# A nanobody interface with a bacteriocin immunity protein

The target was a bacteriocin immunity protein from Lactobacillales, possibly a single domain of the full protein. The nanobody (VHH) was modelled against a site comprising an early helix, the loops on either side of it, and part of a later helix. No affinity was measured here: all structures and binding outcomes were predictions.

Target sequence: MAKQEKRSLIAYLESFDLQSNVENDLLKNALTQLNNKQSEQKVLHDLCSGFRDLAIAQNISKDGLALYTQLQKPNFSSDFARSFNLWI

Starting nanobody: QVQLQESGGGLVQPGGSLRLSCAASGTPLSNSAMGWYRQAPGKERELVASIKIFGRTKYAESVEGRFTISRDNVKNTLYLQMNSLKPEDTAMYYCRDAVFDSWGQGTQVTVSS

Backbone model:
Amino acid sequence: MAKQEKRSLIAYLESFDLQSNVENDLLKNALTQLNNKQSEQKVLHDLCSGFRDLAIAQNISKDGLALYTQLQKPNFSSDFARSFNLWI
Amino acid sequence: QVQLQESGGGLVQPGGSLRLSCAASGTPLSNSAMGWYRQAPGKERELVASIKIFGRTKYAESVEGRFTISRDNVKNTLYLQMNSLKPEDTAMYYCRDAVFDSWGQGTQVTVSS
Repeated sequence: MAKQEKRSLIAYLESFDLQSNVENDLLKNALTQLNNKQSEQKVLHDLCSGFRDLAIAQNISKDGLALYTQLQKPNFSSDFARSFNLWI
Repeated sequence: QVQLQESGGGLVQPGGSLRLSCAASGTPLSNSAMGWYRQAPGKERELVASIKIFGRTKYAESVEGRFTISRDNVKNTLYLQMNSLKPEDTAMYYCRDAVFDSWGQGTQVTVSS
């Protein structure tokens, strides 16, 4: 089941509908990369960097900032190993 | 493991109301997109209502204006308020966590005069 871990992250990112077209474009690009079998670590790093750039430019929505905060958590990626990982 | 348990189904007359509940465990509902689906005999399962992580909702055209999806993050419970029920709403109703692709066992809603 090589697809299950990426499918969970894909499902998570698909679960956001942000009011900013720029922010939704960041999500769309990340989803495209995941569907092209790019590394989840690299995709998340790039997505986080994109939201950081928006925050620095003061072009980040309230919901975008909330997502960016989630992406910065040290154990963010452990959410997508829940059935595999012991959720402490 | 995400576990979902539906309740609140039953037999109701046309024009009546029901409120379905879906108690979730294993993950906070605030971290997931959730949905209600239904399946009538001989038909495919269809989305009825969904709620995204930041609270945006979507409804099937056949139920819009009559059904309301909501959640209570303190109780970790998803709800479906169903008003103005019609016989065509008769189905098994399922709760789903889209992030983990987890389903409940379903609760039967029967609308019959």

Numbering ran sequentially along each chain and followed no antibody scheme. In the starting model, binder Ala33 in CDR1 lay against target Ser15. CDR2 supplied the other main contacts through Lys52, Ile53, Phe54 and Arg56, covering much of the target from Tyr12 to Gln19 and reaching Asp63, Ala66 and Leu67. Each variant was made from the best design so far, termed the current lead, and compared with it.

## CDR3 and the N-terminal loop

F100W likely favored complex formation. Binder Phe100 had only grazed target Arg82, whereas in a shifted pose the tryptophan lay against Glu5, Lys6 and Arg7. Binder Val99 gained a backbone-to-backbone hydrogen bond with target Ser8, and binder Ser102 bonded to Glu5, although binder Arg56 lost touch with Gln19. The broad indole ring plausibly suited the aliphatic stems of these long, charged side chains. This variant became the current lead.

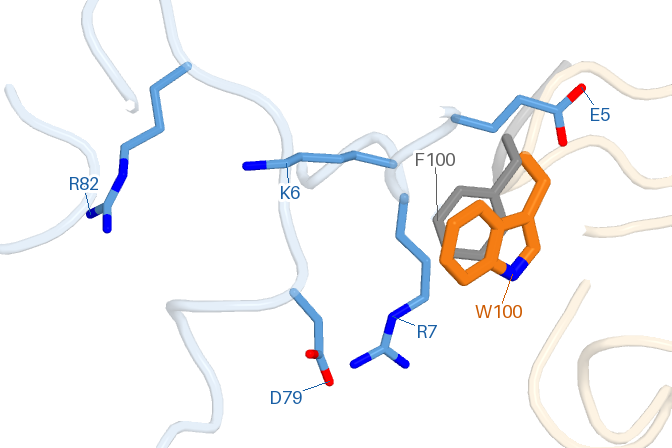
F100W with target Glu5, Lys6, Arg7, Asp79 and Arg82, showing the old side chain in gray, the new one in orange and target residues in blue. Throughout, dashed lines are the polar contacts of just the one model drawn; only those that persist from model to model count as bonds in the text.

## The central helix and its flanking loops

With K52R, predicted binding went down sharply. Binder Lys52 had hydrogen-bonded to the backbone of target Glu14 and rested on Ser15, but the arginine variant could not be placed reliably. Positive charge alone was evidently insufficient, perhaps because the guanidinium group required a different bonding geometry.

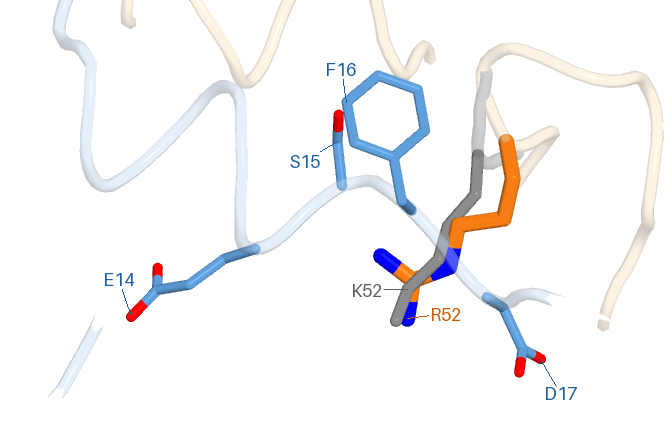
K52R with target Glu14, Ser15, Phe16 and Asp17.

For the binder carrying K52P, modelled association was strongly disfavored relative to the current lead. Again, no dependable complex emerged. Proline could not have reproduced the lysine's reach to target Glu14 and may also have distorted CDR2. Lys52 was retained.

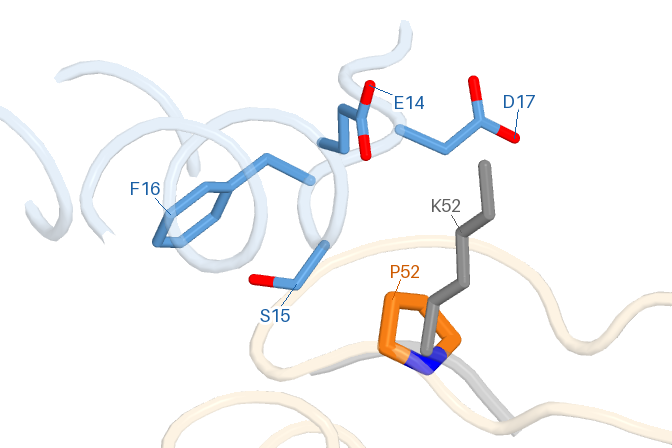
K52P with target Glu14, Ser15, Phe16 and Asp17.

Together, N31D and A98P left predicted binding about as it was. Binder residue 31 brushed target Tyr12 before and after, with the aspartate also grazing Arg7, while residue 98 remained in marginal contact with Ala11. Binder Val99 gained packing against Ala11, without an evident net benefit. The pair was not adopted at this stage.

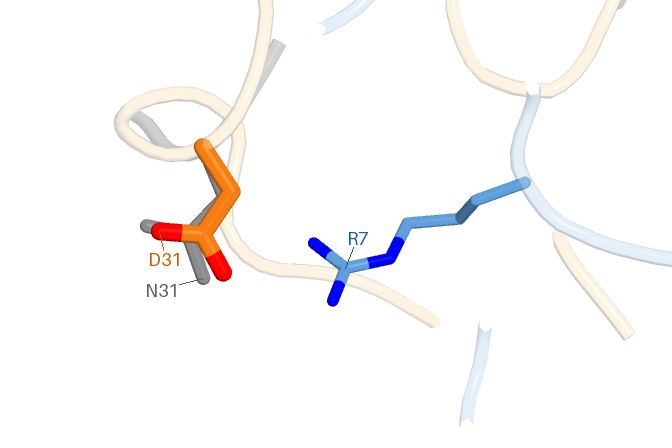
N31D with target Arg7.

When the binder underwent R56K and V99A, its complex was predicted to form much less readily. In the current lead, binder Arg56 lay against target Asp17 and formed a salt bridge with it, while Val99 packed against Arg7 and Tyr12. The variant had no credible binding pose. Lysine kept the charge but lacked arginine's forked head, and alanine offered less nonpolar surface, so either replacement could have been responsible.

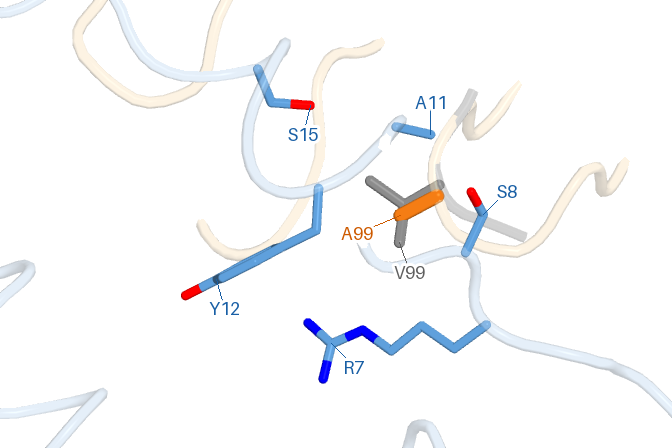
V99A with target Arg7, Ser8, Ala11, Tyr12 and Ser15.

For predicted binding, the combination of K52F and K58H was beneficial. Binder Phe52 gave up the lysine's hydrogen bond to target Glu14 but spread across Ser15, Phe16 and Asp17. His58 hydrogen-bonded to Asp17, where Lys58 had made no persistent contact. The backbone of binder Ala33 also gained a hydrogen bond to Ser15, while the Ser102 bond to target Glu5 disappeared. Wider packing and an added polar contact could both have helped, and their contributions were not separated. Both replacements entered the current lead.

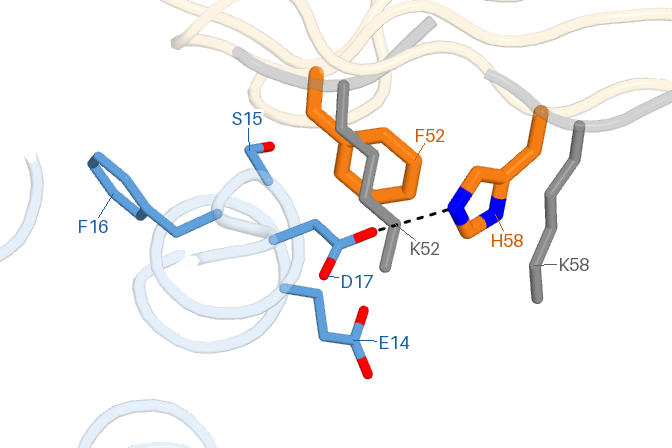
K52F and K58H with target Glu14, Ser15, Phe16 and Asp17.

## The CDR1 and CDR3 periphery

Introduced again on this background, N31D and A98P likely favored complex formation. Binder Asp31 only brushed target Tyr12, as asparagine had, and Pro98 lightly touched Ser8 as well as Ala11. Binder Val99 again gained packing against Ala11. Proline may have steadied CDR3, but neither replacement was tested alone, and the contacts did not explain why the pair now helped. Both were carried forward.

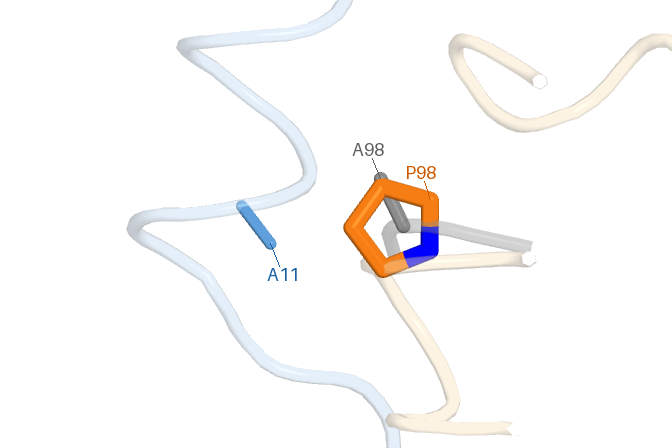
A98P with target Ala11.

With L29V, computed binding went up. Neither leucine nor valine at this CDR1 position made lasting contact with the target, but binder Phe54 regained packing against target Leu67, a contact seen in the starting model. The effect was presumably indirect, perhaps through the seating of CDR1 beside CDR2. The variant became the current lead.

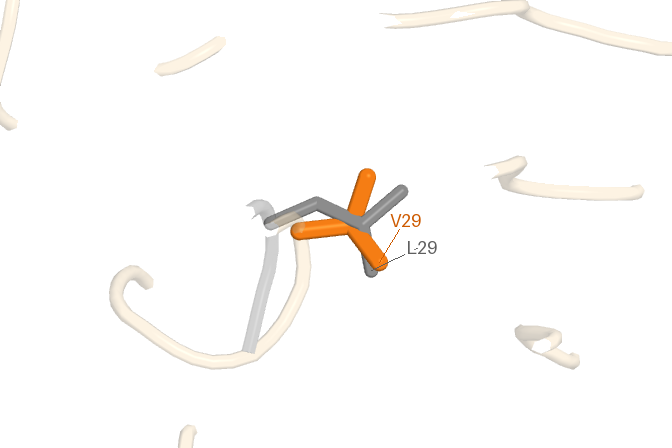
L29V, with no target residue near enough to be drawn.

## CDR2 and the surface around target Phe16

For the binder carrying F52L and R56S, predicted association was heavily disfavored relative to the current lead. No reliable pose was obtained. The pair removed both the ring covering target Ser15 to Asp17 and the charge that had paired with Asp17. It thus probably undermined the hold on one short segment in two ways, and was discarded.

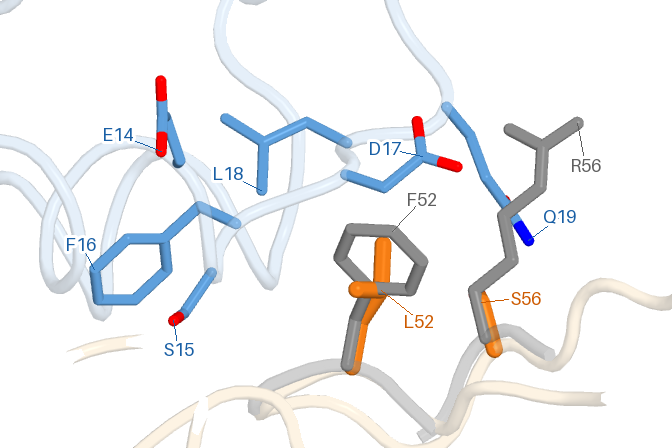
F52L and R56S, laid onto the earlier design's pose, with target Glu14 through Gln19.

F54L weakened modelled binding. Binder Phe54 had occupied a largely hydrophobic patch formed by target Phe16, Leu18, Asp63, Ala66 and Leu67. Leucine no longer reached Leu18 or Leu67, and binder Phe52 lost its packing against Phe16. The smaller side chain appeared to underfill the patch despite being nonpolar, and Phe54 was kept.

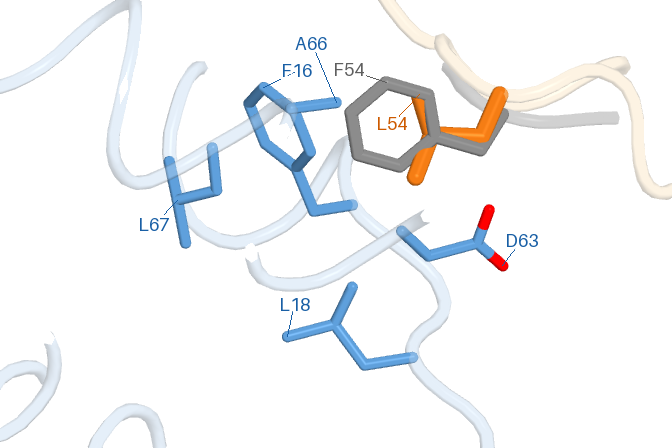
F54L with target Phe16, Leu18, Asp63, Ala66 and Leu67.

Once the binder underwent A33E and R56N, its complex was expected to form far less readily. The variant could not be positioned with confidence. Glutamate added bulk and charge where binder Ala33 had sat against target Ser15, and neutral asparagine could not preserve the salt bridge to Asp17. Either might have accounted for the loss, and neither was retained.

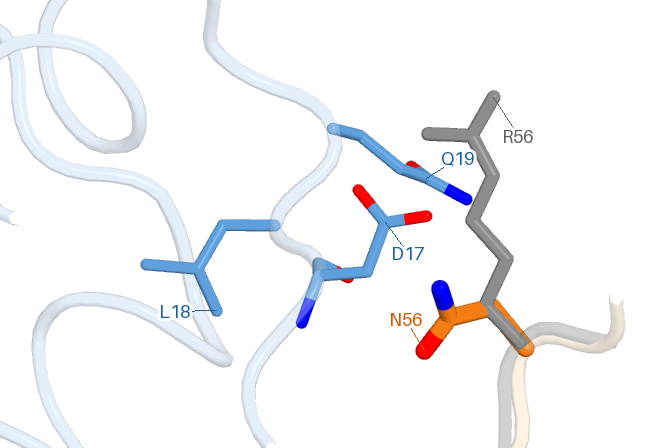
R56N, laid onto the earlier design's pose, with target Asp17, Leu18 and Gln19.

## Contacts across the CDR loops

For predicted binding, P98K was highly detrimental. Binder Pro98 had scarcely touched target Ala11, whereas lysine formed a salt bridge with Glu14. However, binder Ala33 lost its backbone hydrogen bond to Ser15, and Val99 no longer packed against Ala11. Since both alanine and proline had been tolerated here, the long side chain may have unseated its neighbors at a cost the ion pair could not repay. Pro98 stayed.

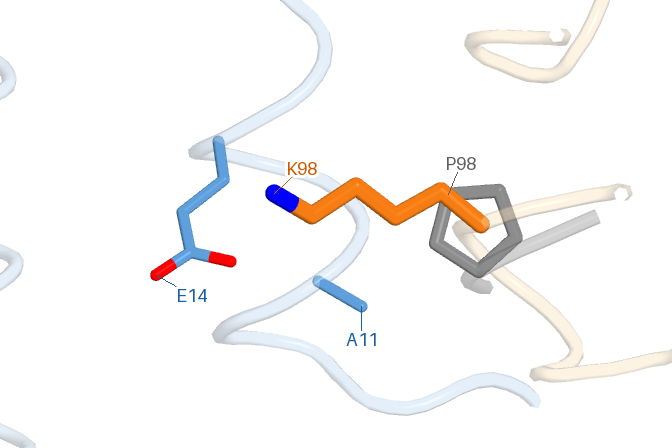
P98K with target Ala11 and Glu14.

D31Y with F54Y likely disfavored complex formation by a wide margin. Binder Tyr31 merely grazed target Tyr12, as aspartate had. Tyr54 kept most of the phenylalanine's contacts but exchanged packing against Leu67 for a hydrogen bond to its backbone. Burying a hydroxyl in this patch may have been costly, although the modest contact changes did not establish which replacement caused so large a decline. The pair was rejected.

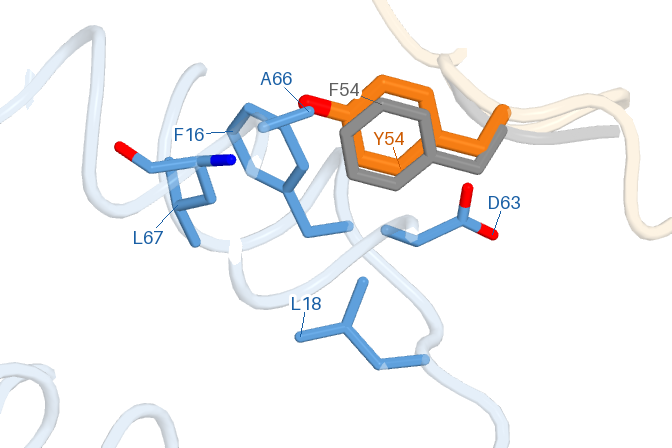
F54Y with target Phe16, Leu18, Asp63, Ala66 and Leu67.

With V99I and W100F, computed binding fell steeply. Binder Ile99 preserved valine's packing against target Arg7, Ala11 and Tyr12 and its backbone bond to Ser8. Phe100 kept Glu5 and Arg7 but lost Lys6, while binder Arg56 gained a hydrogen bond to the Leu18 backbone. The earlier advantage of tryptophan pointed to the smaller ring as a cause, though a cost from isoleucine could not be excluded. The current lead was unchanged.

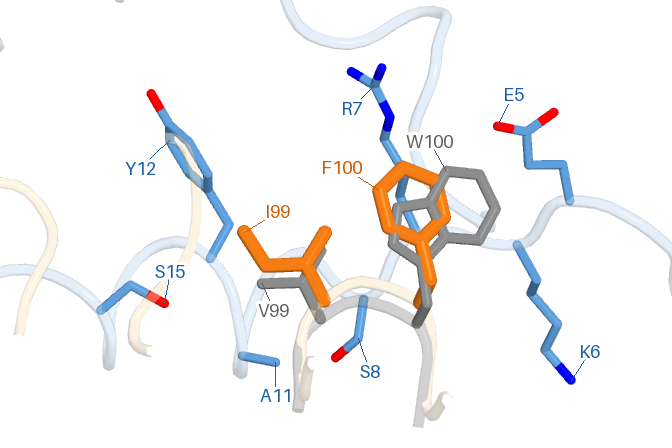
V99I and W100F with target Glu5 through Ser8, Ala11, Tyr12 and Ser15.

For the binder carrying F52L alone, modelled association was markedly disfavored relative to the current lead. Leucine still touched target Ser15 but lost Phe16 and Asp17. This isolated the value of phenylalanine over leucine and suggested that hydrophobicity was insufficient without the ring's reach. Phe52 was retained.

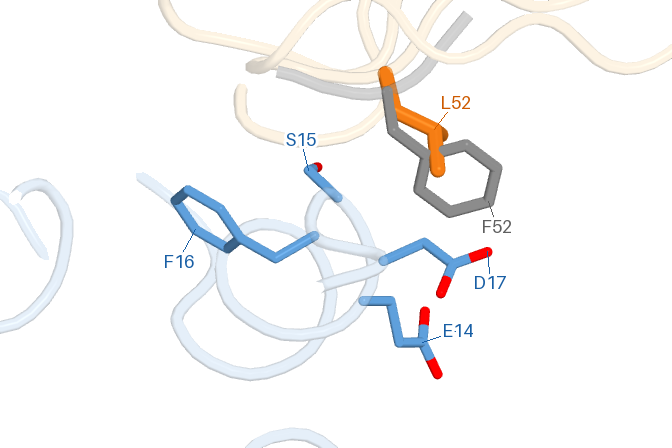
F52L with target Glu14, Ser15, Phe16 and Asp17.

A33P and I53V together greatly weakened predicted binding. No trustworthy pose remained. Binder Ala33 and Ile53 had both formed backbone hydrogen bonds with target Ser15, and Ile53 had packed against Tyr12, Ser15 and Phe16. Proline lacks an amide hydrogen and valine is shorter than isoleucine, so either could have disturbed this arrangement. Neither was adopted.

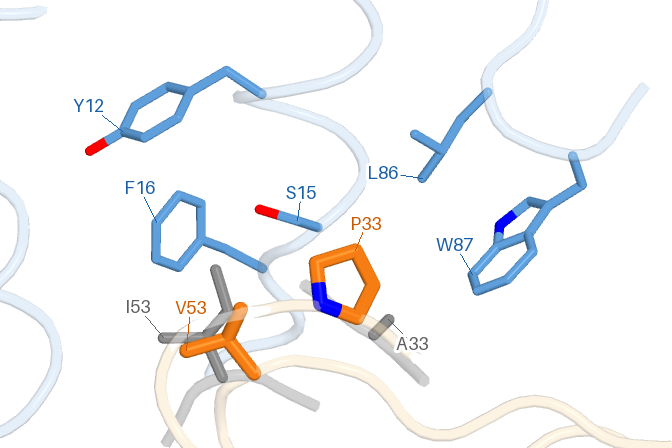
I53V and A33P with target Tyr12, Ser15, Phe16, Leu86 and Trp87.

## The resulting interface

The best design overall carried L29V, N31D, K52F, K58H, A98P and F100W. It had a confidently modelled interface and was predicted to bind far better than the starting nanobody.

Final nanobody: QVQLQESGGGLVQPGGSLRLSCAASGTPVSDSAMGWYRQAPGKERELVASIFIFGRTHYAESVEGRFTISRDNVKNTLYLQMNSLKPEDTAMYYCRDPVWDSWGQGTQVTVSS

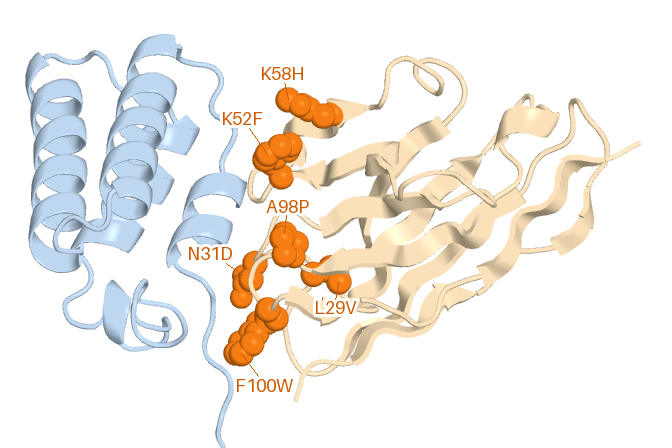
The final complex, with the target in pale blue, the binder in pale orange and side chains differing from the start as orange spheres.

The predictions favored aromatic side chains at three binder positions: Trp100 against target Glu5 to Arg7, Phe52 across Ser15 to Asp17, and Phe54 in the patch between Phe16 and Leu67. Around these, the favored design placed small Ala33 and nonpolar Ile53 at target Ser15, Val99 against Arg7, Ala11 and Tyr12, and positively charged Arg56 with hydrogen-bonding His58 at Asp17. Their individual importance was less certain, because they were varied only in pairs. Val29 and the Asp31 and Pro98 pair appeared to help largely indirectly.

The predictions argued against smaller side chains in place of the three aromatics, arginine or proline at 52, and lysine at 98. Every variant that replaced Arg56 or Ala33 also fared poorly, always alongside another change. A new salt bridge or hydrogen bond was no assurance of better predicted binding when it came at the expense of existing packing.